# Mutating an antibody Fv against a bacterial DUF2283 domain-containing protein

Target, a bacterial DUF2283 domain-containing protein: MIKFSYDQQTDIFDIKFSDEKIIESEFIEETGLVVDYDENNKIVGIEILSFSKKTAENPELKTLAS

Starting Fv, numbered sequentially along each chain (H: and L: mark heavy and light residues, and target residues have no prefix): VH: EVQLVESGGGLVQPGGSLRLSCAASGFTFSDYVMHWVRQAPGKGLEWVASIDPDDGDTSYADSVKGRFTISADTSKNTAYLQMNSLRAEDTAVYYCARDLLPADRSPDRTYFLYWGQGTLVTVSS VL: DIQMTQSPSSLSASVGDRVTITCRASQSGNSNFLAWYQQKPGKAPKLLIYSIYALQSGVPSRFSGSRSGTDFTLTISSLQPEDFATYYCQQSGKGRRATFGQGTKVELK

Computed backbone of the complex, before any changes:
Amino acid sequence: MIKFSYDQQTDIFDIKFSDEKIIESEFIEETGLVVDYDENNKIVGIEILSFSKKTAENPELKTLAS
Amino acid sequence: EVQLVESGGGLVQPGGSLRLSCAASGFTFSDYVMHWVRQAPGKGLEWVASIDPDDGDTSYADSVKGRFTISADTSKNTAYLQMNSLRAEDTAVYYCARDLLPADRSPDRTYFLYWGQGTLVTVSS
Amino acid sequence: DIQMTQSPSSLSASVGDRVTITCRASQSGNSNFLAWYQQKPGKAPKLLIYSIYALQSGVPSRFSGSRSGTDFTLTISSLQPEDFATYYCQQSGKGRRATFGQGTKVELK
Repeated sequence: MIKFSYDQQTDIFDIKFSDEKIIESEFIEETGLVVDYDENNKIVGIEILSFSKKTAENPELKTLAS
Repeated sequence: EVQLVESGGGLVQPGGSLRLSCAASGFTFSDYVMHWVRQAPGKGLEWVASIDPDDGDTSYADSVKGRFTISADTSKNTAYLQMNSLRAEDTAVYYCARDLLPADRSPDRTYFLYWGQGTLVTVSS
Repeated sequence: DIQMTQSPSSLSASVGDRVTITCRASQSGNSNFLAWYQQKPGKAPKLLIYSIYALQSGVPSRFSGSRSGTDFTLTISSLQPEDFATYYCQQSGKGRRATFGQGTKVELK
């Protein structure tokens, strides 16, 4: 099941696709996204950094935090 | 309110030992990696050690490996730094810090968000 | 471990100046999770920026981060009186390792 969470202290919106342990992450500079990988190099999550700034640029993203 | 309070600093002779404590509050202690970072007088910052309090996984800077031991007691929300075989170059203010990110994030991402006030360790004859 | 070299070691500036501090990694590392910290005398460091660009909550928008290759830059667009401090970059390594640059002191001209 896909899980969403938002941490106001870090301003990071987290999208989890699985509960597998994160071993490695990749920062996608062009988008401000961090892709999280398990030990088998499968994508297990995506993090949206500076989420509040992104909602100012694209207001429909606010519905994801609600 | 996240708070970190270091204690245990003081004057010690070369070859001596000292144990620092970092009492934490305001967050779920087992969810975050705890770090020690030190700063020699008039010098820059140096990362010393890290611990994941949930599984006990640790890492150490080469300068302290084999002499220092980081530990955590989740029942007391406290991290410790046991410093053995102290040298003059270990003289520094020692800060504990909590990671920005939960400990279940990858170990290739370390950031120091919350810091204590620091405790001074002086190693001198 | 990747070594981080900051430049300049110190600089003098006036209120309102644009200030640029550079941190160079010894090679393209296996992690691009760079952070910037501000430290005032007698105080613990304060996290300003993480993941090269991301502004930590409560940090003024006059602070920004950028990157070109192995050069990472902290910019203060219009220096304020409270910005006179020492600034450190910090690289994240594998296995929870971390490396700081040697620091840049920003002083009032």

Every structure and effect on binding described here was computed, not measured.

## Design 1: H:Arg105 to His and L:Tyr53 to Ser

H:Arg105, in CDR-H3, formed a salt bridge with Glu47 but lay near the like-charged Lys16. L:Tyr53, in CDR-L2, rested against Phe27 and Glu29 and hydrogen-bonded to the latter. Swapping in His and Ser was predicted to leave an equally good binder, so neither was kept.

Both new side chains only grazed the target, and H:Arg109 lost its salt bridge with Asp36. Less repulsion from Lys16 may have offset the losses.

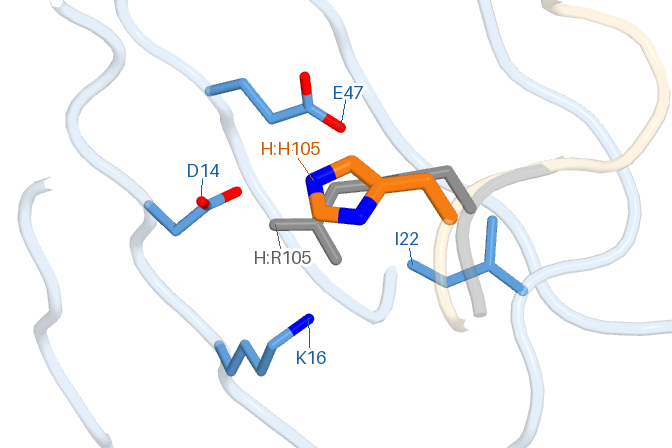
H:Arg105 to His near Asp14, Lys16, Ile22 and Glu47, with the old side chain gray, the new one orange and target residues blue. The close-ups each come from a single predicted structure, whose polar contacts are dashed; only those that persist from model to model count as bonds in the text.

## Design 2: L:Tyr53 to Phe

This mutation removed the hydroxyl through which L:Tyr53 bonded to Glu29. Predicted target engagement was comparable to that of the starting design, which remained the best so far.

Phe still lay against Phe27 but no longer engaged Glu29, suggesting that the hydrogen bond added little here.

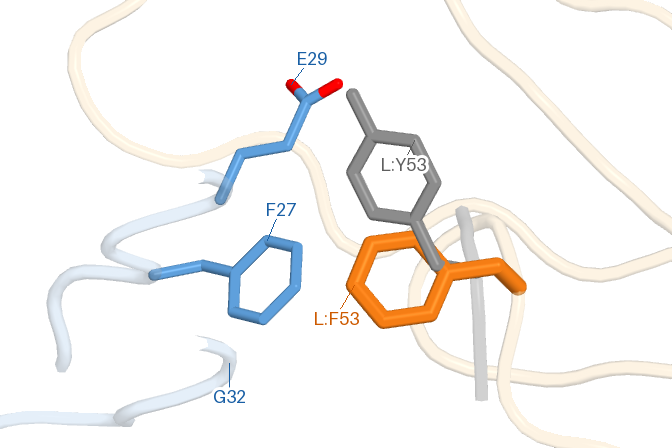
L:Tyr53 to Phe, with Phe27, Glu29 and Gly32.

## Design 3: L:Phe33 to Trp and L:Gln56 to Leu

L:Phe33, in CDR-L1, touched Ser25 and Phe27, while L:Gln56, in CDR-L2, only brushed Gln9. Once both mutations were made, the modelled interaction was strengthened, and this became the best design so far.

The larger Trp ring also reached Val34, Leu settled against Thr10, and neighboring L:Ser57 gained hydrogen bonds to the backbones of Gln8 and Gln9. These gains apparently outweighed losses elsewhere, including the salt bridge between L:Lys94 and Glu24, though neither mutation could be credited alone.

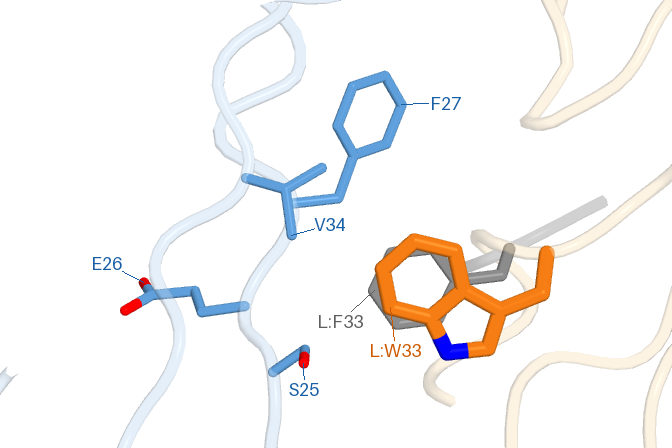
L:Phe33 to Trp, with Ser25, Glu26, Phe27 and Val34.

## Design 4: H:Arg105 to Lys and L:Ser57 to His

H:Arg105 now paired with Asp14, still close to Lys16, and L:Ser57, in CDR-L2, held Gln8 and Gln9. Carrying Lys and His, the binder was expected to attach more firmly, and both were kept.

Lys formed salt bridges with Asp14, Asp36 and Glu47. His preserved the packing and backbone hydrogen bond with Gln9 but lost the bond to Gln8. The compact charged tip of Lys plausibly fitted the acidic cluster better than the broad guanidinium of Arg, although His may also have contributed.

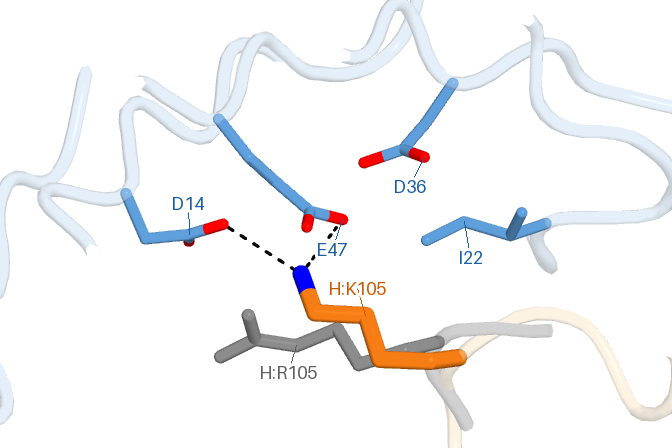
H:Arg105 to Lys, with Asp14, Ile22, Asp36 and Glu47.

## Design 5: H:Asp104 to Asn

H:Asp104, in CDR-H3, made only glancing contact with Lys16 and Ile22 at this stage. Swapping in neutral Asn left predicted binding about the same, and Asp stayed.

Asn skimmed the same residues. A charge so loosely engaged was probably worth little.

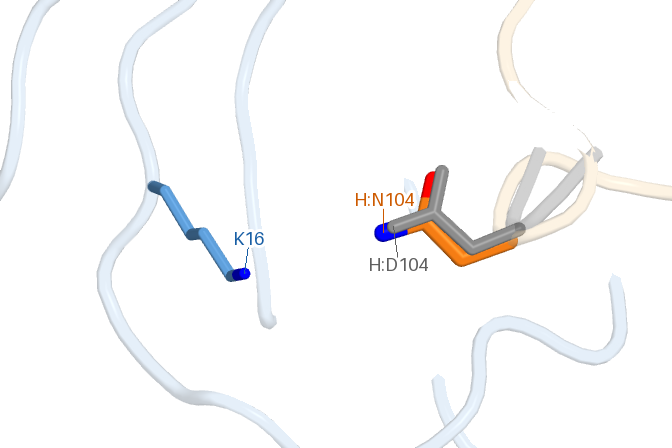
H:Asp104 to Asn, with Lys16.

## Design 6: H:Arg109 to Lys and L:Ile52 to Val

H:Arg109, in CDR-H3, lay against Val34 and paired with Glu47, while L:Ile52, in CDR-L2, touched Phe27. With Lys and Val, computed target engagement fell far below that of the best design so far, and both were dropped.

Lys bonded to Ser25 and Asp36 instead, the shorter Val made no lasting contact, and L:Arg67 lost its salt bridge with Glu29. Both mutations were conservative, yet each removed nonpolar packing, so either could have been responsible.

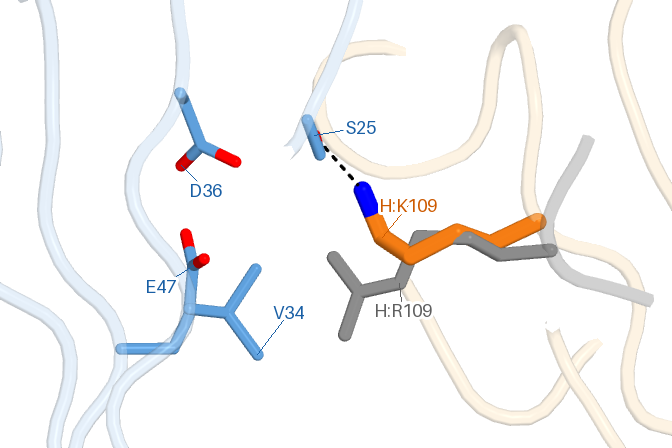
H:Arg109 to Lys, with Ser25, Val34, Asp36 and Glu47.

## Design 7: L:Asn32 to Gly

L:Asn32, in CDR-L1, leaned on Phe27. Once its side chain was removed, the predicted interaction was strengthened, making this the best design so far.

Gly scarcely reached Phe27, while L:Tyr50 gained packing against Thr10. The contacts explained little, but the small size or backbone freedom of Gly may have helped nearby residues settle.

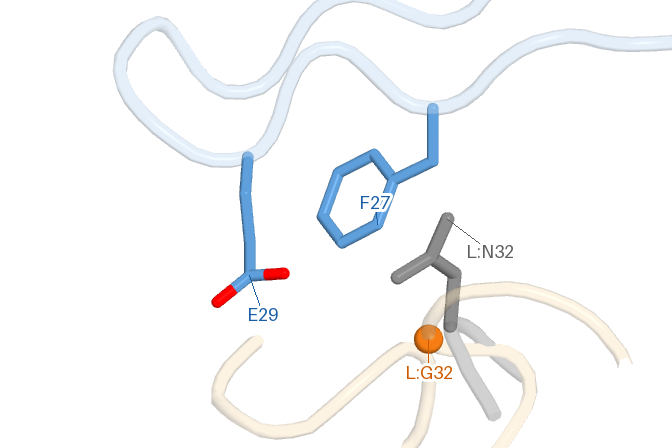
L:Asn32 to Gly, with Phe27 and Glu29.

## Design 8: L:Gly32 to Phe

L:Gly32 sat at the fringe of Phe27. Carrying Phe there, the binder was expected to attach less firmly, so Gly stayed.

The added ring hardly touched Phe27 either. With Gly favored over both Asn and Phe, this position seemed to reward smallness or flexibility.

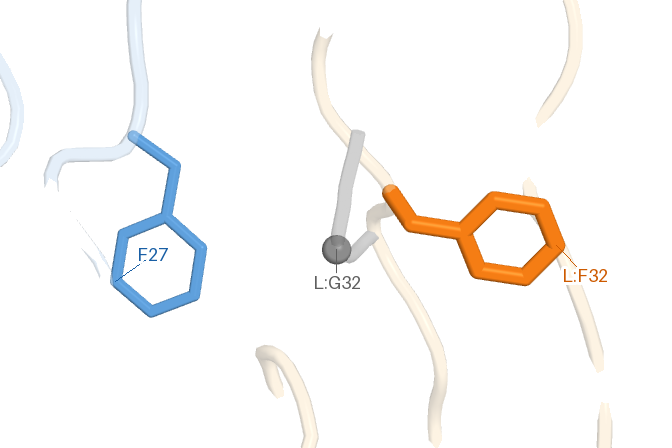
L:Gly32 to Phe, with Phe27.

## Design 9: H:Leu100 to His and L:Ile52 to Val

H:Leu100, in CDR-H3, contacted Thr10, and L:Ile52 now spanned Phe27 and Glu29. Swapping in His and Val gave a far weaker predicted binder, which was set aside.

His still met Thr10, but Val retained only a trace of contact with Phe27, and H:Arg109 came away from Val34. This design shared Val and a large decline with design 6, pointing to the missing methyl group, although that mutation was not tested alone.

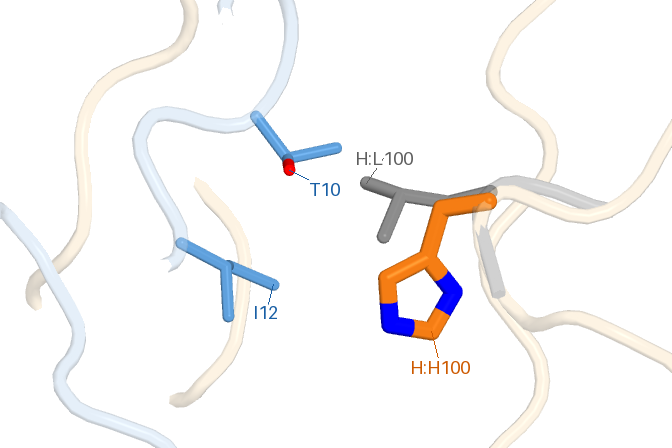
H:Leu100 to His, with Thr10 and Ile12.

## Design 10: H:Arg109 to Val and L:Tyr53 to Asn

H:Arg109 covered Val34 and formed salt bridges with Asp36 and Glu47. L:Tyr53 lay against Phe27 and Glu29 and hydrogen-bonded to the backbones of Glu29 and Gly32. With Val and Asn, predicted target engagement was greatly reduced, and neither was kept.

The binder could not be placed reliably, leaving its new contacts unknown. Losing both a charge and an aromatic ring probably removed too much support.

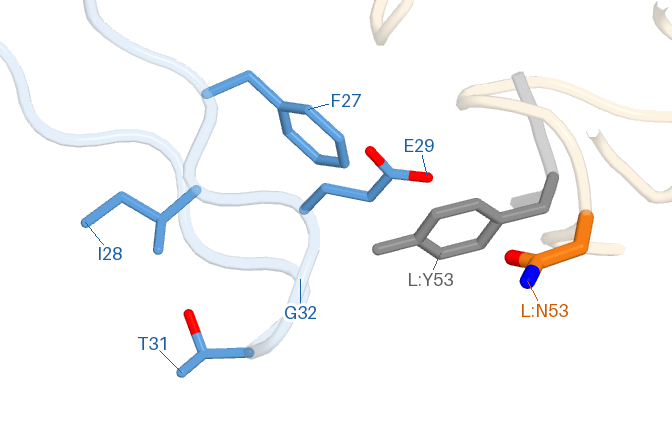
L:Tyr53 to Asn, with Phe27, Ile28, Glu29, Thr31 and Gly32.

## Design 11: L:Tyr50 to Lys

The framework residue L:Tyr50 nestled against Thr10, Ile12 and Leu49 and hydrogen-bonded to the Thr10 backbone. Once it became Lys, the modelled interaction was severely undermined, so Tyr stayed.

No dependable arrangement of the complex emerged. A flexible, charged side chain was presumably a poor substitute for a ring on this largely nonpolar patch.

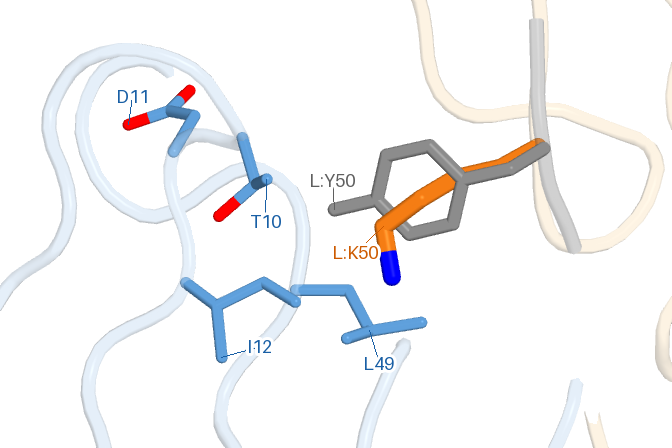
L:Tyr50 to Lys, laid onto the earlier design's pose, with Thr10, Asp11, Ile12 and Leu49.

## Design 12: H:Lys105 to His and L:Trp33 to Phe

H:Lys105 paired with Asp14, Asp36 and Glu47, and L:Trp33 covered Ser25, Phe27 and Val34. Carrying His and Phe, the binder was predicted to hold less firmly, and both were discarded.

The mostly neutral His offered hydrogen bonds to Asp14 and Glu47 in place of salt bridges, and Phe fell short of Val34. Either loss could have mattered, and a new salt bridge between H:Asp55 and Lys21 evidently did not compensate.

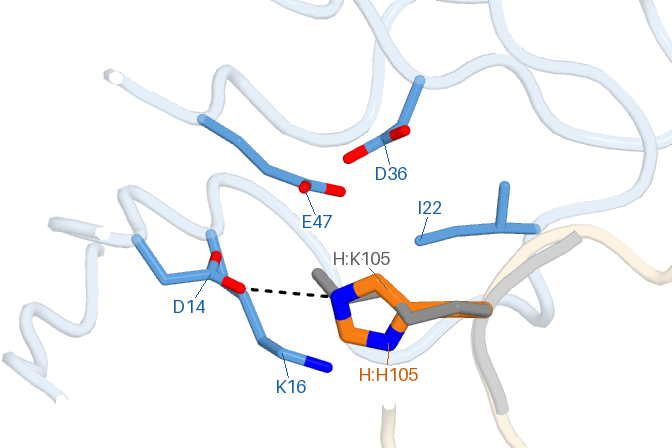
H:Lys105 to His, with Asp14, Lys16, Ile22, Asp36 and Glu47.

## Design 13: H:Arg109 to Asn and L:Tyr53 to Asn

H:Arg109 engaged Val34, Asp36 and Glu47, while L:Tyr53 engaged Phe27, Glu29 and Gly32. Swapping in Asn at both positions left a much weaker predicted binder, which was not carried forward.

Its position on the target was too uncertain to read contacts. Polar Asn, like nonpolar Val in design 10, lacked the reach and charge of Arg, but both designs also lost L:Tyr53, so the causes could not be separated.

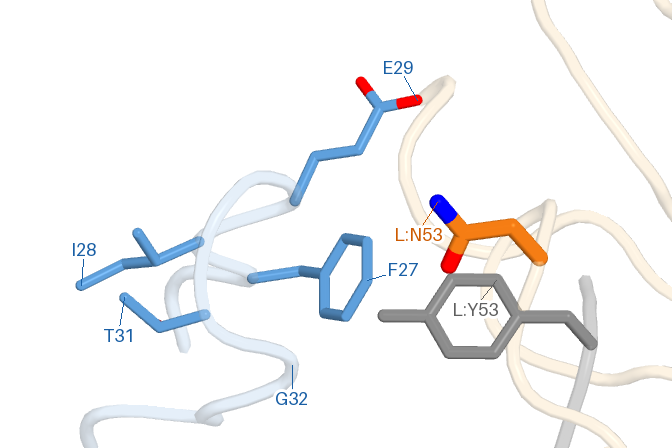
L:Tyr53 to Asn, with Phe27, Ile28, Glu29, Thr31 and Gly32.

## Design 14: L:Ser31 to Arg and L:Ile52 to Tyr

L:Ser31, in CDR-L1, had no consistent target contact, whereas L:Ile52 touched Phe27 and Glu29. With Arg and Tyr, computed target engagement was reduced, and neither was retained.

Arg gained a salt bridge with Glu24, and Tyr kept the packing while adding a hydrogen bond to Glu29. However, L:Tyr53 lost its hold on Glu29 and replaced L:Tyr50 against Leu49. The bulkier ring may have displaced its neighbors at a cost greater than the new bonds repaid.

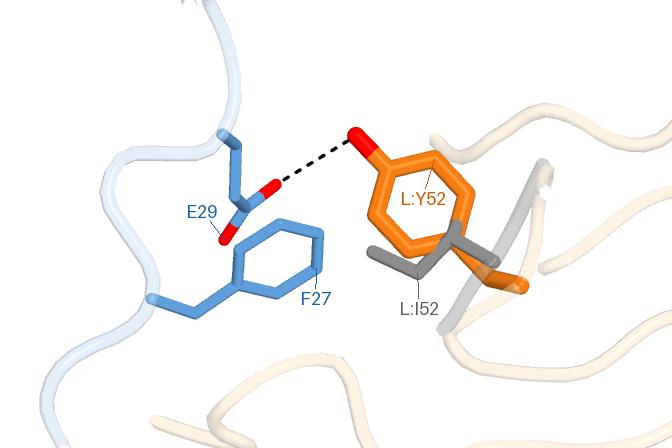
L:Ile52 to Tyr, with Phe27 and Glu29.

## Design 15: L:Trp33 to Phe and L:Tyr53 to Phe

Both original rings touched Phe27, with L:Trp33 also reaching Ser25 and Val34, and L:Tyr53 bonding to the Glu29 and Gly32 backbones. Once both became Phe, the predicted interaction was weakened, and the best design so far stood.

Contact with Phe27 survived, but those with Val34, Glu29 and Gly32 disappeared. The tolerance seen in design 2 suggested that losing Trp mattered more, although L:Tyr53 had since acquired its backbone bonds.

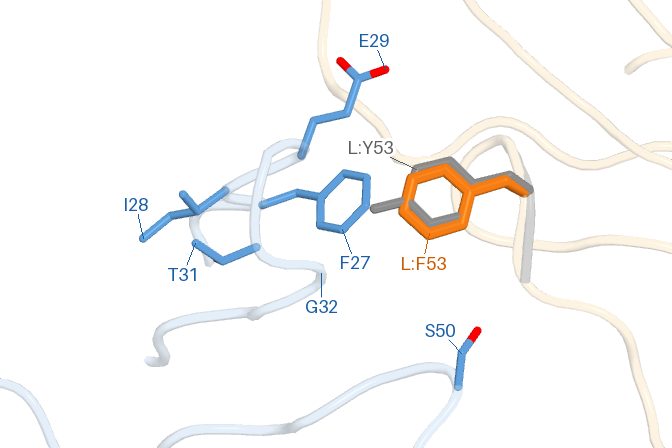
L:Tyr53 to Phe, with Phe27, Ile28, Glu29, Thr31, Gly32 and Ser50.

## Design 16: H:Lys105 to Phe and L:Tyr50 to Pro

H:Lys105 occupied the acidic cluster, and L:Tyr50 covered Thr10, Ile12 and Leu49. Carrying Phe and Pro, the binder was expected to attach far less firmly, and both were dropped.

The modelled complex was too uncertain to interpret. Phe could not form salt bridges, and Pro removed a ring and may have distorted the framework, so both were plausible causes.

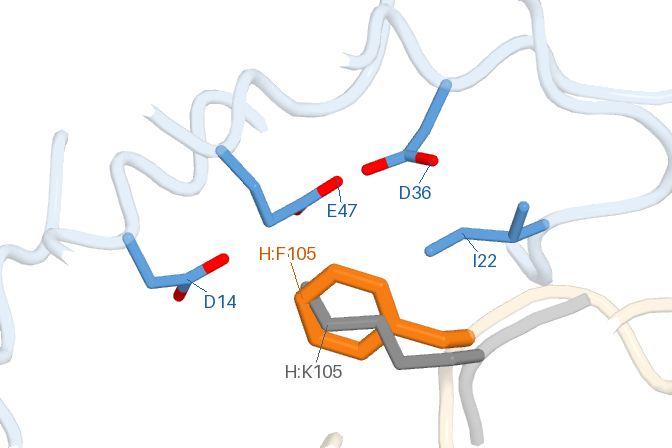
H:Lys105 to Phe, with Asp14, Ile22, Asp36 and Glu47.

## The final design

Design 7 was the best overall, with a confidently modelled interface and far better predicted binding than the start. It carried H:Arg105 to Lys, L:Asn32 to Gly, L:Phe33 to Trp, L:Gln56 to Leu and L:Ser57 to His.

Final sequence: VH: EVQLVESGGGLVQPGGSLRLSCAASGFTFSDYVMHWVRQAPGKGLEWVASIDPDDGDTSYADSVKGRFTISADTSKNTAYLQMNSLRAEDTAVYYCARDLLPADKSPDRTYFLYWGQGTLVTVSS VL: DIQMTQSPSSLSASVGDRVTITCRASQSGNSGWLAWYQQKPGKAPKLLIYSIYALLHGVPSRFSGSRSGTDFTLTISSLQPEDFATYYCQQSGKGRRATFGQGTKVELK

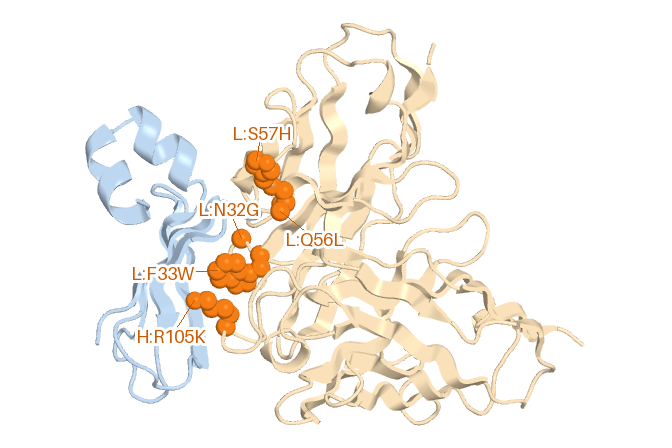
The final complex, with the target pale blue, the binder pale orange and side chains that differ from the start as orange spheres.

## What this target wants from a binder

At the acidic cluster of Asp14, Asp36 and Glu47, the predictions favored long, positive side chains: H:Lys105, and H:Arg109, which also covered Val34. Around Phe27 they favored aromatic and nonpolar packing from L:Trp33, L:Ile52 and L:Tyr53, beside a minimal L:Gly32. Thr10, Ile12 and Leu49 suited the ring of L:Tyr50, while H:Leu100, L:Leu56 and L:His57 lined the loop at Gln9 and Thr10.

In single mutations, the predictions argued against Lys at L:50 and bulk at L:32. Less certainly, paired mutations warned against shrinking or enlarging L:Ile52, shrinking L:Trp33, neutralizing H:Lys105 or replacing H:Arg109. New polar bonds at Lys21 or Glu24 did not rescue predicted binding when these central contacts were disturbed.